The target is a UspA domain-containing protein, a member of the universal stress protein family. The site in question spans a helix, neighbouring strands and the loops around them, and the binder is a nanobody.

Target sequence: MKILLAVDGSEYTRKMLDYVAAQRALFDNSHEYTVFNAQTPLPNHAASVVGSQATQDYYREEAQKVLEPAVAALSSRGLRASGTWKAGSAGETIGDFADQNGYDLVIMGSHGHGALGRLVMGSVANRVLAHSKVPVLLVR

Starting nanobody: QVQLQESGGGLVQAGGSLRLSCAASGNISNILLIGWYRQAPGKEREFVAGILGERIVYADSVKGRFTISRDNAKNTVYLQMNSLKPEDTAVYYCAALDAVLATVYWGQGTQVTVSS

The two are predicted to dock like this:
């Protein structure tokens, strides 16, 4: 299976990654794992001021702060994963990426940080479902 | 609670066929994934085929030879195994994943032996 692990650096993401690694008999190395981070877009005004290259460099740097520890945590438990990111609102971006790239399953924490760093309960998952038919597993 | 009971394993000649059955009982309304894993002697358990919602997924090693299907009236999942090879020799386990509790359930396993 192609499995997308949606991450935001919260404790709920960490619990989700621990769950996947603990259920190693089901989530084995015959599956393809991608750790995915949706970066909250800068406001249009701020993006215009700094320019497109600086905006992309900012997104890449912030995404790597989330992606690198997640990939390392999985690797330390014997699961190989790649990391990638995309700028956009979390729910739509996760759903669109999973659908456009042929993922079979999305795994997410039950809570996370939405736009502006707010804790979001289930709304990201609902928006993923609205933007894709890919099955979603929520881990508490 | 979910209970999984496999059947249909046995000894078969290379090129032969077997059909495995997995009967599911208990609270199955929230099952996201139901399917088959296998474990060969001295190897780790590996994915074979699964039904994930309405989607069917196969491991590359079994595509075109194995077919997974479901009878919802009987709450039973089938694995039709055709063109069997000695490397298909394993204990085959039925597995289910509950979407709400994120709980994984396993059957007891059924032995498939393919002689050359």

All structures here are computed, and every change in binding reflects how a structure prediction model rates the interface, with nothing measured. Residues are numbered sequentially along each chain, not by an antibody scheme. Each design is made from, and compared with, the parent sequence, meaning the best one so far.

What happens when Arg55 in the binder's CDR2 goes to Ile? Predicted affinity stays about the same. The arginine forms a salt bridge with target Asp104, hydrogen-bonds to the backbone of Tyr103 and rests against Pro135. Isoleucine can make neither polar contact, and the nanobody is modelled in a different pose, with Ile55 against target Ala54, Asp57, Tyr58 and Glu61. The tie therefore compares two arrangements and does not show that the side chains are interchangeable. The starting nanobody remains the parent sequence.

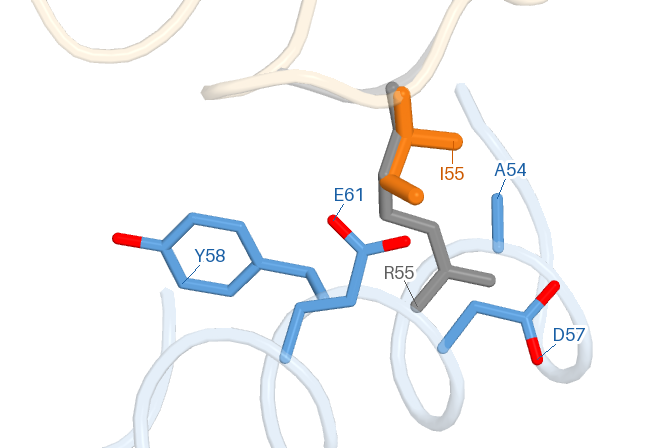
Arg55 to Ile, with the old binder laid onto the new pose, shows the old side chain in gray, the new one in orange and target Ala54, Asp57, Tyr58 and Glu61 in blue. These views use one predicted model apiece and draw its polar contacts as dashes; the text follows the consensus of the predictions, so the two can differ.

How does Leu33 to Ala, in CDR1, fare? Computed binding goes down sharply. Leu33 only grazes target Met1 and Leu26, yet with alanine the model cannot place the nanobody with confidence. Such light contacts hardly explain the loss; perhaps the leucine also supports the shape of the binder's own loops.

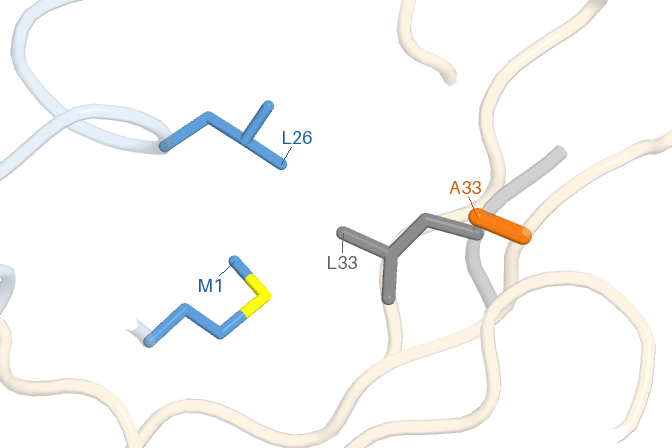
Leu33 to Ala is shown near target Met1 and Leu26, with the variant laid onto the earlier pose.

Suppose CDR2 takes two substitutions, Arg55 to Tyr and Val57 to Leu: what follows? This design is far less likely to bind, by the model. In the parent sequence both residues meet target Asp104, and Val57 also lies against target Met1. The variant has no reliable placement. Losing the positive charge or crowding this patch could be responsible, but the two substitutions cannot be judged separately.

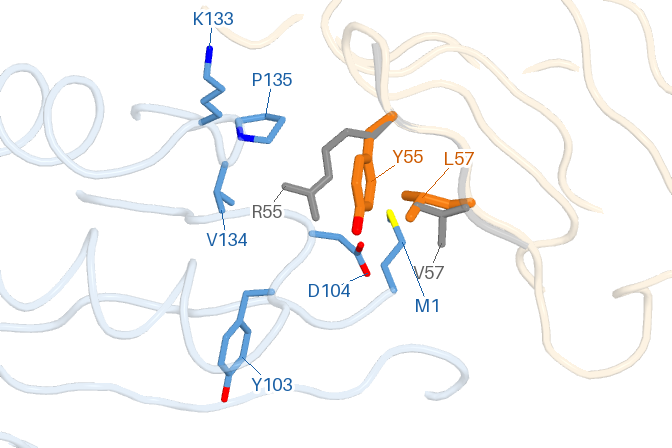
Arg55 to Tyr and Val57 to Leu are laid onto the earlier pose beside target Met1, Tyr103, Asp104 and Pro135.

What about Val57 to Arg together with Ala99 to Ser in CDR3? Predicted affinity rises. Arg57 keeps the contacts with target Met1 and Asp104 and adds a salt bridge to the latter. Ser99, like the alanine before it, only brushes target Leu137 and Leu138, while binder Ala102 gains a contact with Leu137. The salt bridge is a tempting explanation, but neither substitution can claim the gain alone. Both enter the parent sequence.

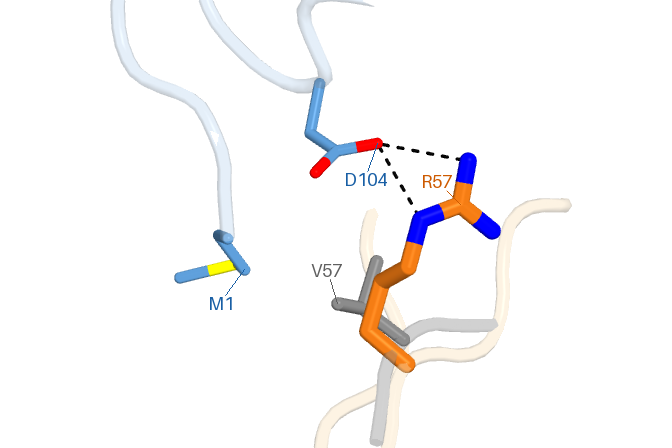
Val57 to Arg is shown with target Met1 and Asp104.

Where do Arg55 to Val and, in CDR3, Val104 to Arg lead? Predicted binding is much weaker. In the parent sequence, Arg55 hydrogen-bonds to the backbone of target Tyr103, and binder Val104 sits against Gln23 and Leu26 of the target. The variant adopts another pose, with Val55 on target Ala54, Asp57 and Tyr58, and Arg104 hydrogen-bonded to target His45. Either the lost hydrogen bond or a large charged group beside Leu26 might disfavor the original arrangement.

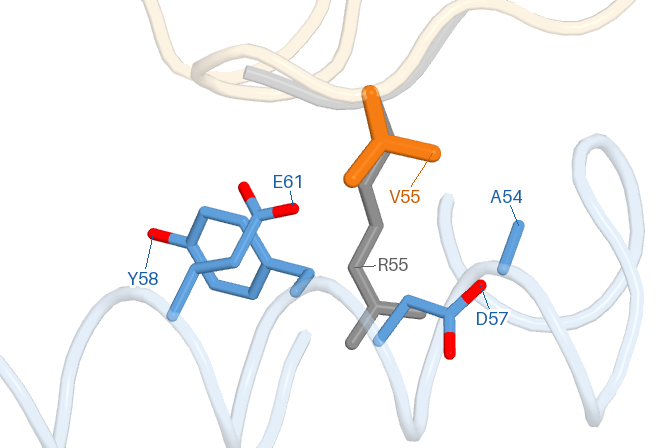
Arg55 to Val is shown near target Ala54, Asp57, Tyr58 and Glu61, with the old binder laid onto the new pose.

How does the model respond to Leu97 to Met in CDR3? The substitution is predicted to impair binding severely. Leu97 touches both Leu26 and Leu137 of the target, linking the helix and strand sides of the site, and with methionine no dependable complex emerges. Methionine is also hydrophobic, so the branched, less flexible shape of leucine may be what matters.

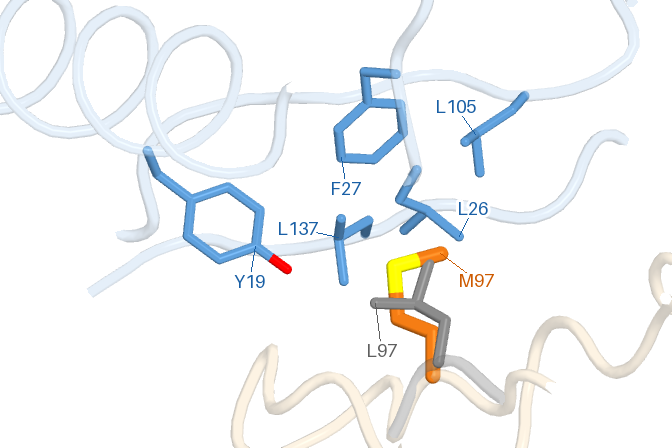
Leu97 to Met is shown among target Tyr19, Leu26, Phe27, Leu105 and Leu137.

What does Leu52 to Lys do in CDR2? Predicted affinity falls steeply. Leu52 nestles against target Asp104, Leu105 and Pro135, whereas the lysine variant cannot be docked convincingly. Lysine could in principle pair with the aspartate, but the other two neighbours are nonpolar, and burying a charge against them probably costs more than that pairing returns.

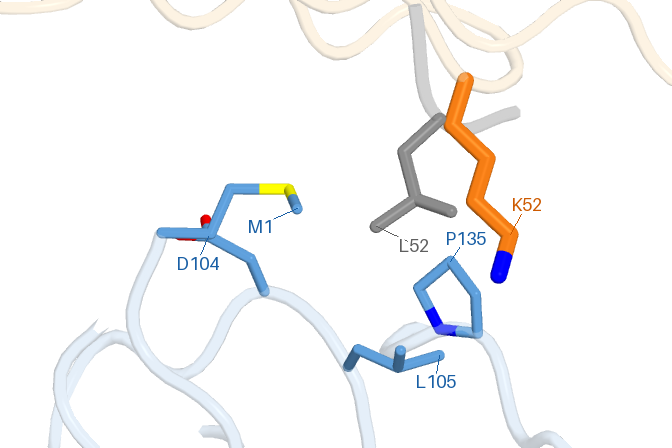
Leu52 to Lys is laid onto the earlier pose beside target Met1, Asp104, Leu105 and Pro135.

And Ala102 to Leu, in CDR3? Computed binding goes up. Ala102 makes a backbone hydrogen bond to target Tyr19 and touches Tyr19 and Leu137. Leucine keeps all of this and also reaches target Val139, so it plausibly covers hydrophobic surface that a methyl group leaves open. Elsewhere, the backbone of binder Phe47 gains a hydrogen bond to target Ser30, and binder Arg55 gains one to the backbone of target Lys133. Leu102 joins Arg57 and Ser99 in the parent sequence.

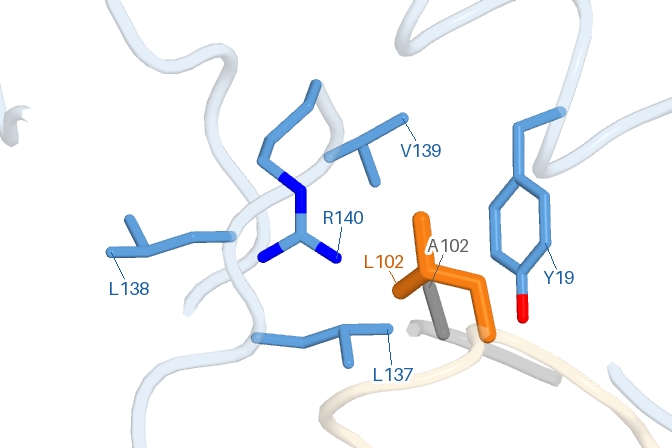
Ala102 to Leu is shown with target Tyr19, Leu137, Leu138, Val139 and Arg140.

What comes of pairing Arg57 to His with Leu102 to Gln? By the model, the nanobody becomes much less likely to bind. His57 still meets target Met1 and Asp104 but lacks the salt bridge. Gln102 holds on to target Tyr19 and Val139 and adds a hydrogen bond to the backbone of Arg140, while giving up Leu137. Binder Arg55 also loses its contacts with target Lys133, Val134 and Pro135. A polar amide may suit the hydrophobic patch poorly, though the blame cannot be assigned to one substitution.

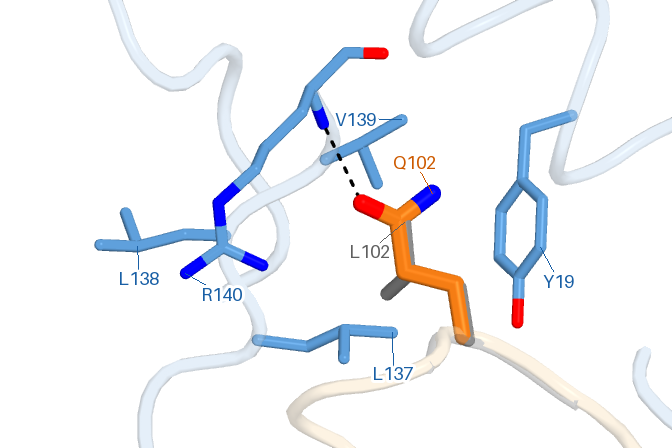
Leu102 to Gln is shown with target Tyr19, Leu137, Leu138, Val139 and Arg140.

Back in CDR1, what is the effect of Leu32 to Tyr? Computed binding drops a long way. Leu32 lies against target Leu137, and the tyrosine variant finds no trustworthy position on the target. A long, rigid ring with a hydroxyl may simply not fit where two leucines meet.

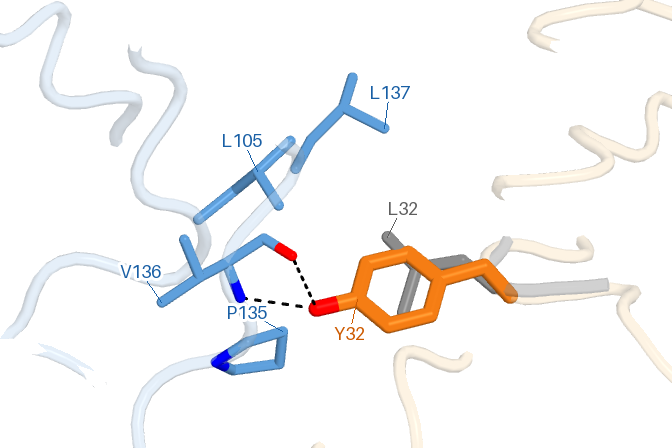
Leu32 to Tyr is shown near target Leu105, Pro135, Val136 and Leu137.

What if the substitution is Leu32 to Gly instead? Predicted binding is again far weaker. Glycine has no side chain to offer target Leu137, and the placement of the nanobody becomes uncertain. The lost hydrophobic contact is a likely cause, and extra backbone freedom may also loosen CDR1.

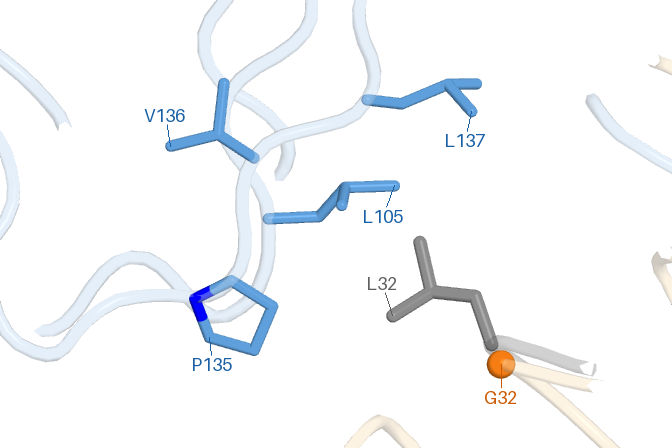
Leu32 to Gly is laid onto the earlier pose near target Leu105, Pro135, Val136 and Leu137.

How does Arg57 to Val, which restores the starting residue, turn out? It is predicted to improve binding. Valine touches target Met1 and Asp104 just as arginine does, but without the salt bridge, so the contacts alone do not explain the gain. A short, rigid side chain may cost less to immobilize and strip of water. This also cautions against crediting Arg57 for the earlier gain alongside Ser99, although position 102 has changed since then. The parent sequence now has Val57, Ser99 and Leu102.

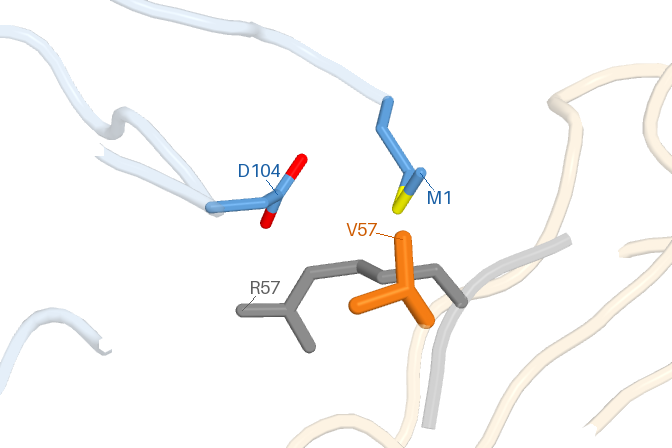
Arg57 to Val is shown with target Met1 and Asp104.

At the same position, what does Val57 to Met bring? Predicted affinity falls. Methionine meets the same target residues, Met1 and Asp104, so again the contacts give no clear reason. Both methionine and arginine are long and flexible, and both trail valine in this background, which suggests that extra reach does not pay here.

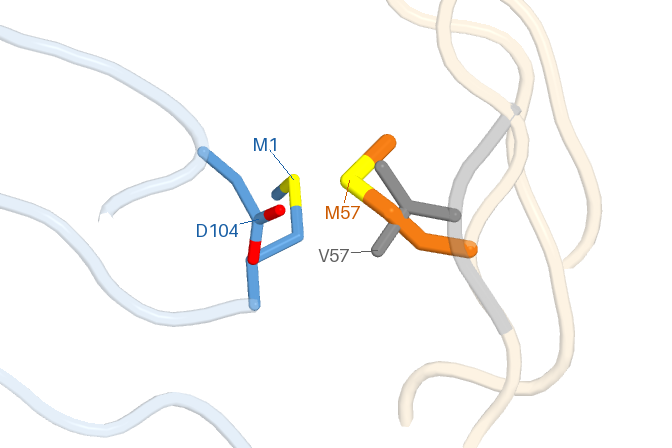
Val57 to Met is shown with target Met1 and Asp104.

How does a design with Leu32 to Val compare? It is far less likely to bind, according to the model. The nanobody shifts to another pose, where Val32 lies against target Leu42 and Tyr58 instead of Leu137. With tyrosine, glycine and valine all faring badly, this position seems to need the particular length and shape of leucine, beyond mere hydrophobicity.

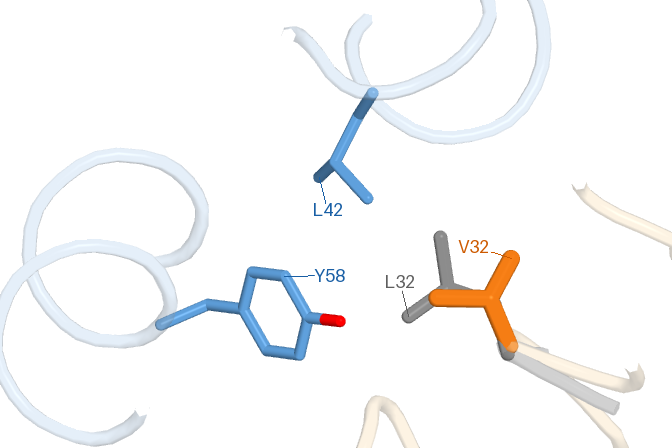
Leu32 to Val is shown near target Leu42 and Tyr58, with the old binder laid onto the new pose.

What happens with Leu52 to Tyr? Computed binding goes down heavily. Tyrosine loses the leucine's contacts with target Asp104, Leu105 and Pro135 and touches Met1 instead. Binder Leu33 trades target Leu26 for Leu105, and binder Phe47 loses target Met1. The ring apparently cannot occupy the leucine's place and disturbs its neighbours; taken with lysine, it points to a need for a medium-sized aliphatic side chain.

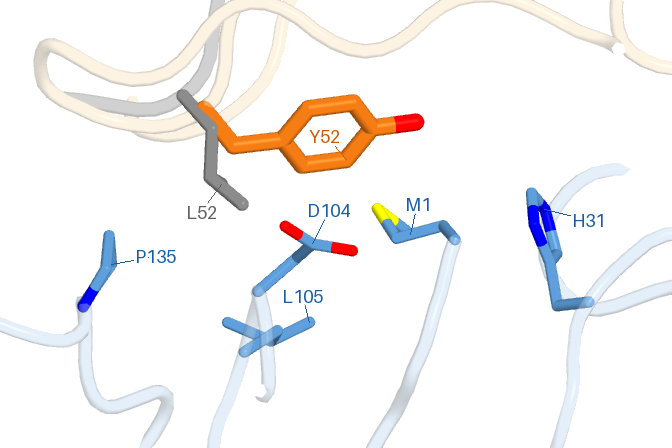
Leu52 to Tyr is shown with target Met1, His31, Asp104, Leu105 and Pro135.

And what of Leu102 to Trp? The substitution is predicted to impair binding greatly. Leucine fits against target Tyr19, Leu137 and Val139, whereas tryptophan leaves the model unsure where the nanobody sits. Since leucine outdoes both alanine and tryptophan, the patch probably rewards hydrophobic bulk only up to a limit.

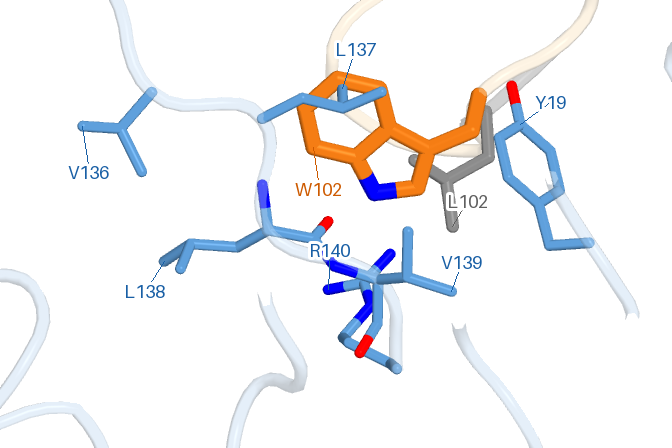
Leu102 to Trp is laid onto the earlier pose near target Tyr19, Leu137, Val139 and Arg140.

The best design overall is the one produced by Arg57 to Val. It differs from the start only by Ala99 to Ser and Ala102 to Leu, yet its predicted binding is much stronger, and its interface is modelled with confidence.

Final nanobody: QVQLQESGGGLVQAGGSLRLSCAASGNISNILLIGWYRQAPGKEREFVAGILGERIVYADSVKGRFTISRDNAKNTVYLQMNSLKPEDTAVYYCAALDSVLLTVYWGQGTQVTVSS

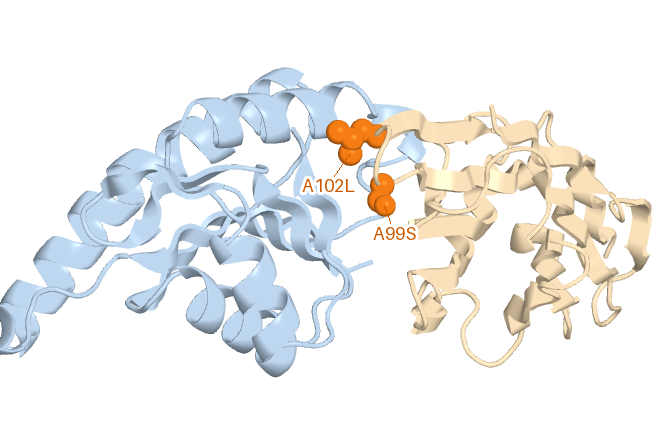
The whole final complex is shown with the target in pale blue, the binder in pale orange and the changed side chains, Ser99 and Leu102, as orange spheres.

What, then, does this target want from a binder? The predictions favor a hydrophobic centre built from leucines. Binder Leu32, Leu97 and Leu102 gather around target Leu137, with Leu102 extending to Tyr19 and Val139. Binder Leu33 and Leu97 cover target Leu26, and binder Leu52 covers target Leu105 and Pro135. The binder's Val104 and its framework residues Tyr37, Phe47 and Trp106 complete the surface around target Leu26 and His31, though none is varied alone.

Around that centre, the favored design hydrogen-bonds to the target's Tyr103 backbone through Arg55, and to target Arg140 and Tyr19 through the backbone of CDR3. At binder position 57 the predictions prefer compact valine, even over a residue that forms a salt bridge. Ser99 is retained, but its own contribution is unknown. The predictions argue against shrinking the side chains at binder positions 32 and 33, placing aromatic rings at 32, 52 or 102, putting lysine at 52, or exchanging Leu97 for methionine. On this surface, they favor a close match of size and shape over added bulk or charge.